# Side-chain swaps in a minibinder against a Selaginella repeat protein

The target is the pentacotripeptide-repeat region of a PRORP domain-containing protein from Selaginella moellendorffii.

Target sequence: MVVAYAEKGHISEARRLFQTVPRQESLSWSFVVVAYSFIGAGREALEEFYRVDLEGIKLDSVMFCRILHACSHTGLVDEALYFFSVMVERGVAVEQEHYNCIVDILGRAGRLEEAEEVLNSLPSLAPHLAGWQSLLSSCKIQADARRGARAALRVIQSSPGCSSGYSLLANVLKFSSS

Starting binder: SEEELEEKKVEEAKKKAKELASKGDEIDFDDIFDEFMEILQKFPQPRKIELVKFMHKLLKEELKNR

A model of the two together, with the target as the first chain:
């Protein structure tokens, strides 16, 4: 259909139709993966995601953000890590929000070492105050004083004028001295 | 009966899903998603999965019938 339409000299119309079809398909598949993730149906989400990949549908940074947020909502930790690894492998631009989702997911699951490894492995321009603050908050809740102190120092290093970093460090040091 | 009321609720949810699917190109992804999740919250997990499968079928059909 698209080729025949272009042969009739309606190139701009054919281009519009071509661009519409891929976008609709991507929306359809990403909607379902996000929906399964949001309701906690991790197996179904993985199965549909495999089909997205097999069909050659390219999910963008925004769609991955939606998937990771949905996983965070329902505690789908291993699924989120898998989706994130695929994102990175395919060269999709990873934004601050994606890192924040992963650190938050790992932190709430008690996987604090992995959360810190994610933050430490990132390019300096990618990891931000928010990610280290999330880890610090998780460390306080779970009483991981040593990791909390490291996170607090990173907050201070990332924003030297931020008084909250010094307050958090003081709290962590007070906690660890007991 | 409770079974008849439950099936009526499912059928009503399917009708709303059809309406949402037909608006896919005209409305933002997040708005359609939020409305669909509102529909799902009324159902237990097996029904939620059923309705997600139904929505997927509708979205694929909209793509073909374009």
């Amino acid at each position: 259909m698209v080729v025949a339409y272009a042969e009739k000299g309606h190139i701009s119309e054919a281009r519009r139709l071509f661009q519409t079809v891929p976008r609709q398909e991507s929306l359809s598949w990403s909607f379902v993966v996000v929906a399964y993730s949001f309701i906690g149906a991790g197996r179904e989400a993985l199965e549909e995601f495999y089909r997205v990949d097999l069909e050659g549908i390219k999910l963008d940074s925004v769609m991955f953000c939606r998937i990771l947020h949905a996983c965070s909502h329902t505690g789908l930790v291993d699924e989120a890590l898998y989706f994130f690894s695929v994102m990175v492998e395919r060269g999709v631009a990873v934004e601050q929000e994606h890192y924040n989702c992963i650190v938050d997911i790992l932190g709430r699951a008690g996987r604090l070492e992995e959360a810190e490894e994610v933050l430490n492995s990132l390019p300096s321009l990618a990891p931000h105050l928010a990610g280290w603050q999330s880890l610090l908050s998780s460390c306080k809740i779970q009483a991981d004083a040593r990791r909390g102190a490291r996170a607090a120092l990173r907050v201070i290093q990332s924003s030297p004028g931020c008084s909250s970093g010094y307050s958090l460090l003081a709290n962590v040091l007070k906690f660890s001295s007991s | 009966s409770e079974e008849e009321l439950e099936e009526k609720k499912v059928e009503e949810a399917k009708k709303k899903a059809k309406e949402l699917a037909s608006k896919g190109d005209e409305i933002d992804f997040d708005d359609i998603f939020d409305e669909f999740m509102e529909i799902l919250q009324k159902f237990p997990q097996p029904r939620k999965i059923e309705l997600v499968k139904f929505m997927h079928k509708l979205l694929k059909e909209e793509l073909k019938n374009r």

All structures and binding effects here are computed predictions, not experimental measurements.

## Round 1

The binder takes Asp25→Gln, Phe29→Gln and Val52→Asp. Asp25 grazes target Gln24, Phe29 rests on target Leu27, Phe31, Met63 and Arg66, and Val52 meets target Val32, Ala35 and Tyr36.

What follows for predicted binding is severe impairment, so the starting design remains the running best. No reliable complex emerges. Losing an aromatic ring and burying a charge could each be responsible.

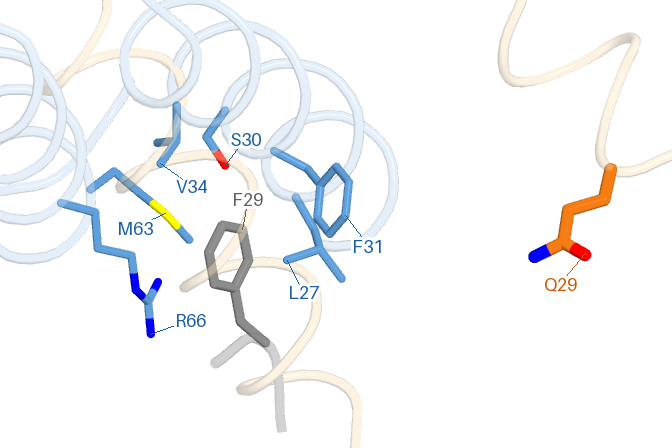
Phe29→Gln near target Leu27, Phe31, Met63 and Arg66, with the old side chain gray, the new one orange and target residues blue. In every panel, a dashed line is a polar contact in that particular model; the description keeps to bonds found in a majority of the models.

## Round 2

Binder helix 2 receives Glu35→Lys, Met37→Leu and Leu40→Ile. Glu35 has no lasting target contact, Met37 lies against target Ala35 and Phe38, and Leu40 brushes target Ile39.

The model estimates that these swaps boost binding, and all three enter the running best. Leu37 keeps only target Phe38, Ile40 still brushes target Ile39, and Lys35 stays free. These contacts do not explain the gain or single out a swap.

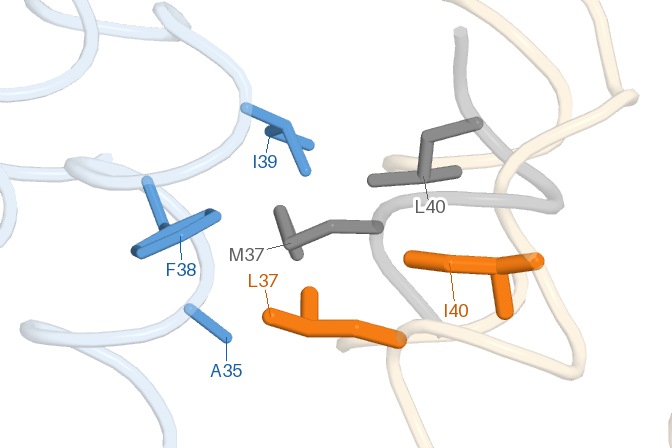
Met37→Leu and Leu40→Ile beside target Ala35, Phe38 and Ile39.

## Round 3

Phe33→Lys replaces a helix 2 ring that covers target Phe31, Val34, Ala35 and Phe38.

Once lysine is in the sequence, predicted affinity is about unchanged, and the running best stands. Lys33 retains target Val34 and Phe38, while binder Phe29 picks up target Met63. Lysine's hydrocarbon stem probably substitutes for part of the ring.

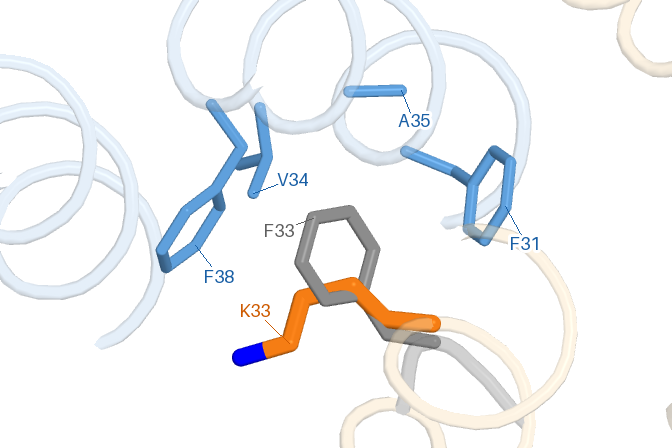
Phe33→Lys with target Phe31, Val34, Ala35 and Phe38.

## Round 4

In helix 3, Gln45→Leu replaces a residue that hydrogen-bonds to the backbone of target Ile39.

Looking at this swap, the computed verdict is neutral, and it is not kept. Leu45 leans on target Ile39, and binder Phe29 gains target Met63. Nonpolar contact may offset the missing hydrogen bond.

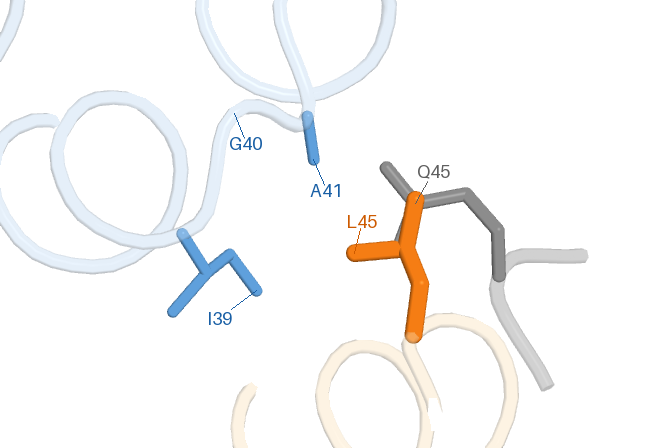
Gln45→Leu beside target Ile39, Gly40 and Ala41.

## Round 5

The swaps are Asp30→Glu, Ile32→Met and Lys53→Tyr. Asp30 forms a salt bridge with target Arg66, Ile32 touches target Phe31, and Lys53 skims target Tyr36.

The thing to know about this set is that it weakens the modelled interaction, so it is dropped. Glu30 keeps the bridge and reaches target Phe31, Met32 disengages, and Tyr53 remains marginal. The binder shifts: its Asp34, Leu37 and Gln41 gain target Arg66, Ala35 and Phe38, respectively, but Phe29 leaves target Ser30 and Arg66, and Phe33 leaves target Phe38. The new contacts apparently fail to repay those losses.

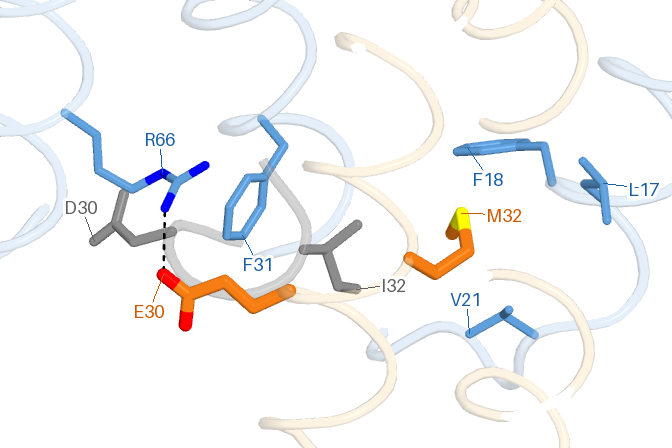
Asp30→Glu and Ile32→Met with target Phe18, Phe31 and Arg66.

## Round 6

The binder is changed by Phe29→Val, Val52→Ile and Lys53→Glu. Phe29 currently contacts target Ser30, Phe31, Val34 and Arg66. Val52 sits against target Val32, Ala35 and Tyr36, the last of which Lys53 grazes.

A large predicted impairment follows, and the running best stays. The variant has no dependable placement. Valine may be too short at position 29, or isoleucine too bulky at 52.

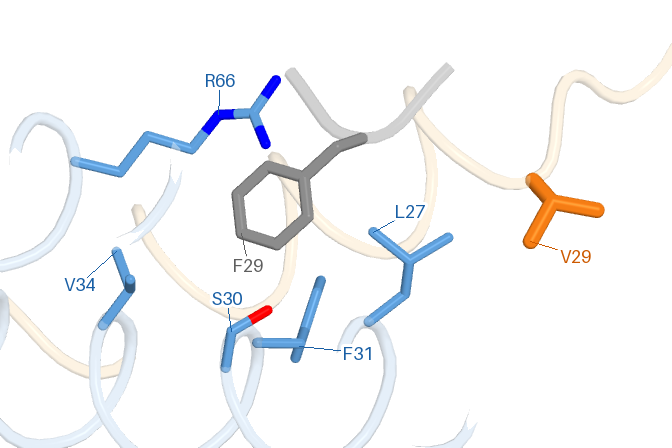
Phe29→Val near target Ser30, Phe31, Val34 and Arg66.

## Round 7

Helix 3 receives Leu59→Trp, Lys60→Asn and Leu63→Trp. Leu59 meets target Phe31, Lys60 brushes target Ser28 and Trp29, and Leu63 meets target Gln24.

The model estimates diminished binding, and the swaps are discarded. Trp59 and Asn60 keep the same partners, while Trp63 reaches target Phe18. The binder moves much as in round 5, with the same losses at Phe29 and Phe33. The bulky indoles may push it out of position.

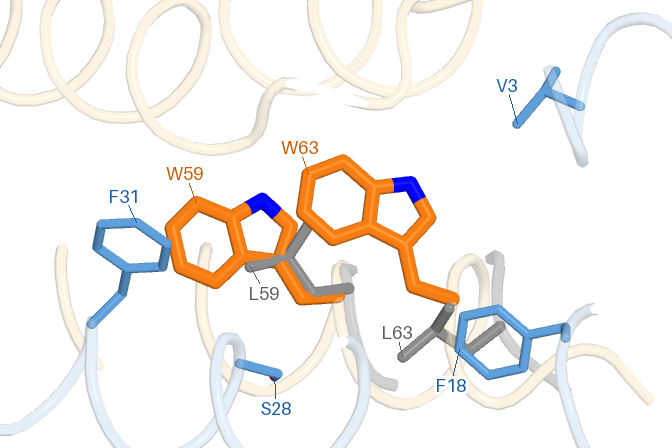
Leu59→Trp and Leu63→Trp with target Phe18, Ser28 and Phe31.

## Round 8

Arg66→Leu alters the binder's last residue, which has no persistent target partner.

With leucine in place, expected affinity is essentially unchanged, so the running best keeps arginine. Leu66 finds target Gln24, but Ile49 loses target Glu44 and Val52 loses target Val32. The gain and losses plausibly cancel.

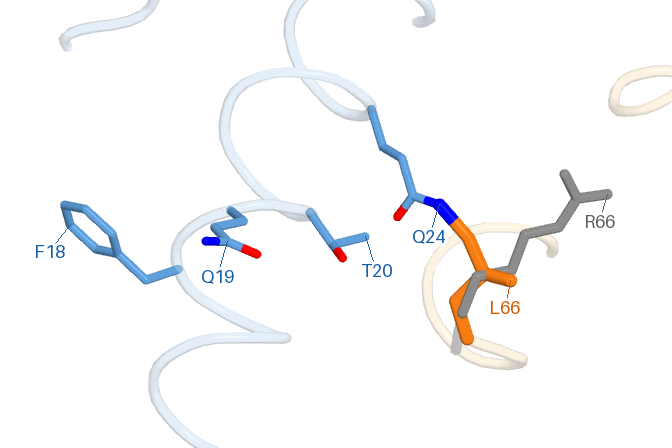
Binder Arg66→Leu near target Phe18, Gln19, Thr20 and Gln24.

## Round 9

Ile49→Leu, Leu63→Met and Asn65→Met all fall in helix 3. Ile49 nestles against target Tyr36, Ala41 and Glu44, Leu63 touches target Gln24, and Asn65 has no regular partner.

For this trio, the predicted verdict is strongly unfavorable, and none is retained. Leu49 meets target Tyr36 and Ile39, Met63 meets target Glu25 and Trp29, and Met65 stays free. Helix 2 shifts as in round 5. Isoleucine's branching may help seat the binder, though that swap is not isolated.

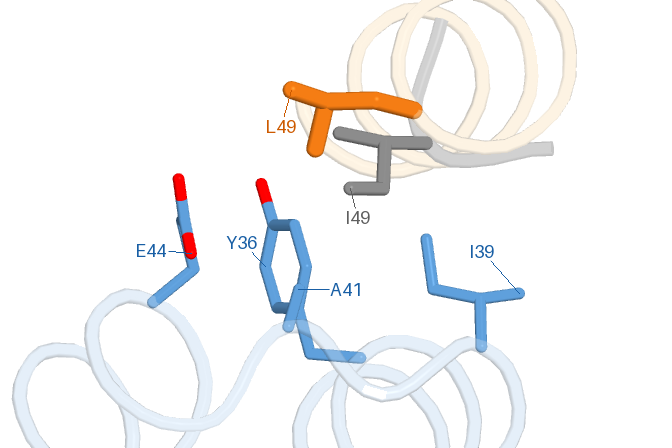
Ile49→Leu among target Tyr36, Ile39, Ala41 and Glu44.

## Round 10

Phe33→Met replaces the binder ring lying over target Phe31, Val34, Ala35 and Phe38.

The point about this swap is that it strengthens the predicted interaction, and it joins the running best. Met33 keeps all those partners, and binder Phe29 gains target Met63. Lysine also brings that Met63 contact without benefit, so methionine's advantage probably lies in being flexible and uncharged while still covering the whole patch.

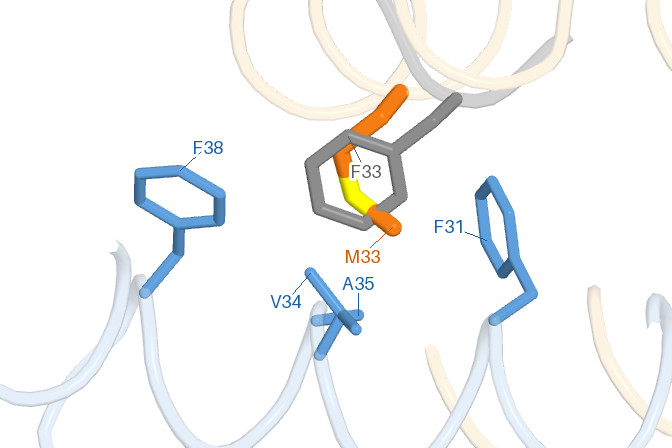
Phe33→Met with target Phe31, Val34, Ala35 and Phe38.

## Round 11

The binder takes Asp25→Thr, Ile49→Trp and Arg66→Ser. Asp25 lacks a stable partner, Ile49 contacts target Tyr36, Ala41 and Glu44, and binder Arg66 skims target Gln24.

The computed consequence is a major impairment, leaving the running best as it is. No credible bound arrangement appears. Crowding by tryptophan is the likeliest cause, since the other positions are peripheral.

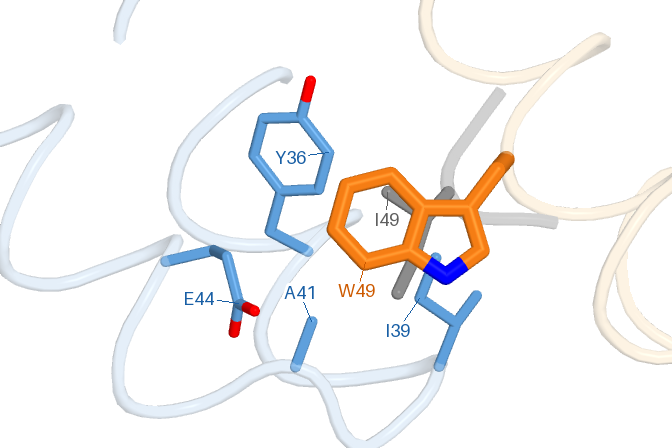
Ile49→Trp among target Tyr36, Ile39, Ala41 and Glu44.

## Round 12

His56→Leu changes a helix 3 residue that rests against target Ser28, Trp29 and Val32.

The model estimates that this swap alone sharply diminishes binding, so His56 stays. The variant cannot be placed with confidence. Histidine's flat, polar ring may suit the neighboring target tryptophan and serine in a way that leucine cannot.

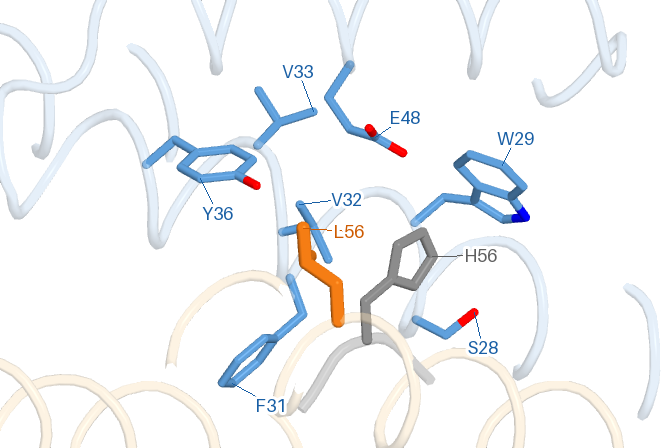
His56→Leu near target Ser28, Trp29 and Val32.

## Round 13

Near the end of helix 3, Leu63→Lys replaces a side chain touching target loop residues Gln24 and Glu25.

Once lysine is present, modelled affinity is about the same, and the swap is set aside. Lys63 only grazes target Gln24, Leu27 and Ser28. No salt bridge to target Glu25 appears, which may be why the charge adds nothing.

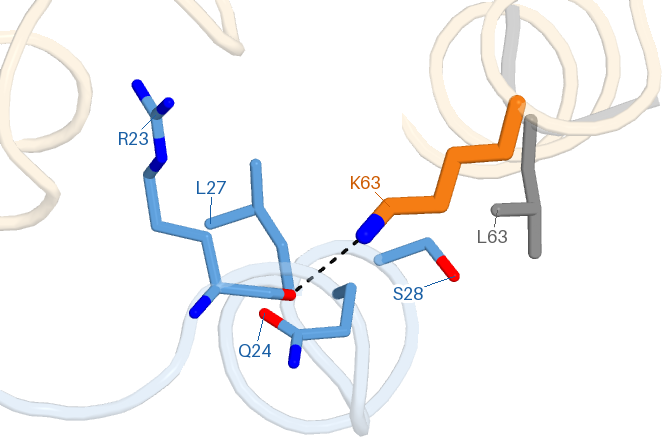
Leu63→Lys near target Arg23, Gln24, Leu27 and Ser28.

## Round 14

Leu63→Ala shortens the same binder side chain beside target Gln24 and Glu25.

Looking at alanine, the predicted verdict is favorable, and it enters the running best. Ala63 touches only target Glu25. A small residue may let the helix settle against this polar loop, consistent with the lack of gain from lysine or from the sets containing tryptophan and methionine here.

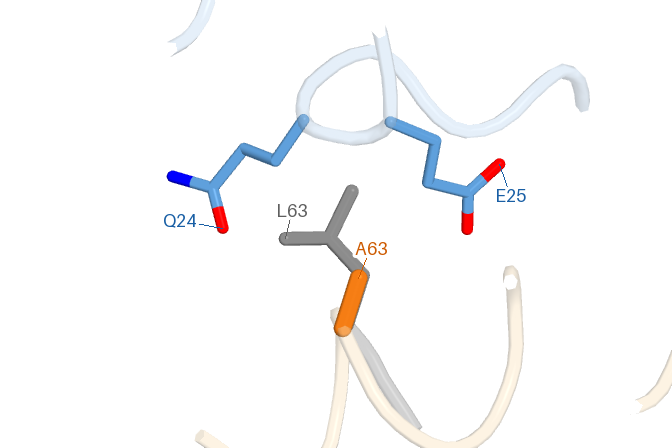
Leu63→Ala beside target Gln24 and Glu25.

## Round 15

The swaps are Met33→Phe, Val52→Thr and His56→Thr. Met33 covers target Phe31, Val34, Ala35 and Phe38; Val52 meets target Ala35 and Tyr36; His56 meets target Ser28, Trp29 and Val32.

What matters about this set is that it greatly weakens the computed interaction, so it is dropped. No trustworthy complex results. Earlier designs dock with Phe33, so suspicion falls mainly on the threonines, which add polarity at 52 and remove the ring at 56.

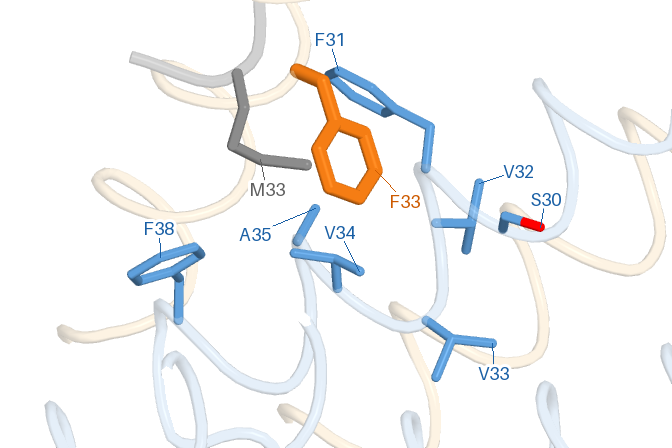
Met33→Phe with target Phe31, Val34, Ala35 and Phe38.

## Round 16

The binder is changed by Phe36→Met, at a helix 2 position touching target Phe31.

No net effect on predicted binding follows, and Phe36 stays. Met36 holds the same contact. Binder Phe29 trades target Ser30, Phe31 and Val34 for Leu27, while binder Met33 and Asp34 gain target Arg66. An aromatic ring seems optional at position 36.

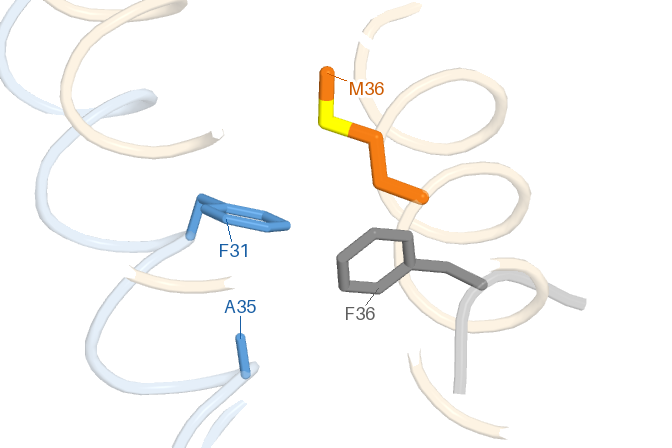
Phe36→Met beside target Phe31 and Ala35.

## Round 17

Phe36→Met now comes with Glu61→Arg and Lys64→Tyr. Phe36 touches target Phe31, while the two helix 3 residues make no sustained target contact.

The model estimates little change in binding, and the running best stands. Met36 keeps target Phe31, and Arg61 and Tyr64 remain unengaged. The binder shifts, with Phe29 trading target Ser30, Val34 and Met63 for Leu27. Binder Met33 and Asp34 again reach target Arg66, perhaps compensating.

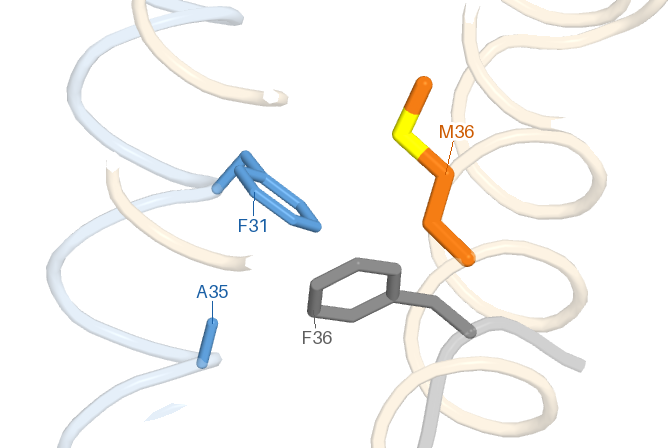
Phe36→Met in the triple variant, with target Phe31 and Ala35.

## Round 18

The swaps are Asp28→Ser, Phe29→Val and Met33→Lys. Loop residue Asp28 has no settled partner, Phe29 spans target Ser30, Phe31, Val34, Met63 and Arg66, and Met33 covers target Phe31, Val34, Ala35 and Phe38.

With these in the sequence, predicted affinity is far lower, and none is kept. Ser28 stays free, Val29 reaches only target Leu27, and Lys33 only target Phe31, which binder Ile32 loses. Lysine alone is tolerated in round 3, and both Val29 variants fare badly, suggesting that losing the Phe29 ring matters most.

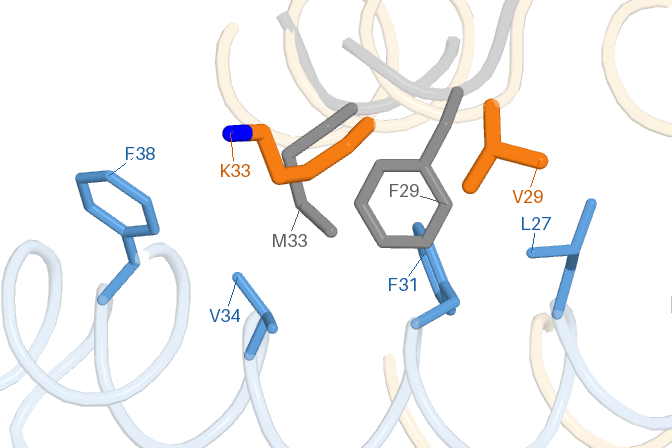
Phe29→Val and Met33→Lys with target Leu27, Phe31, Val34 and Phe38.

## The final design

The overall best carries Glu35→Lys, Met37→Leu, Leu40→Ile, Phe33→Met and Leu63→Ala. Its predicted binding is far better than that of the start, and its interface is modelled with confidence.

Final sequence: SEEELEEKKVEEAKKKAKELASKGDEIDFDDIMDKFLEIIQKFPQPRKIELVKFMHKLLKEEAKNR

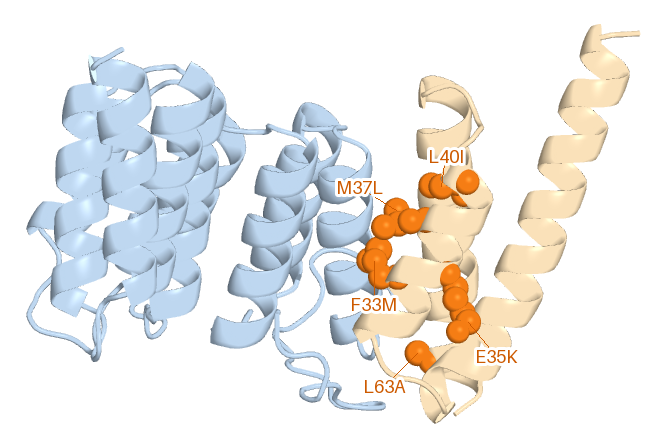
The final complex, with the target pale blue, the binder pale orange and side chains that differ from the start as orange spheres.

## What this target wants

The predictions favor nonpolar coverage of target Phe31, Val34, Ala35 and Phe38 by binder helix 2, with a large ring at 29 and flexible methionine at 33, supported by Ile32, Leu37 and either phenylalanine or methionine at 36. Binder Asp30 adds a salt bridge to target Arg66.

On helix 3, they favor compact, branched Ile49 and Val52 around target Tyr36, His56 against target Trp29, and a small residue at 63 beside target Glu25. Binder Met55 and Leu59 complete the cover over target Phe31, and position 45 accepts glutamine or leucine.

The clearest swap to avoid is His56→Leu. Evidence from combined swaps also argues against shrinking Phe29, reshaping Ile49, making position 52 polar, or placing tryptophans at 59 and 63. Extra contacts bring no predicted gain here when they displace existing ones.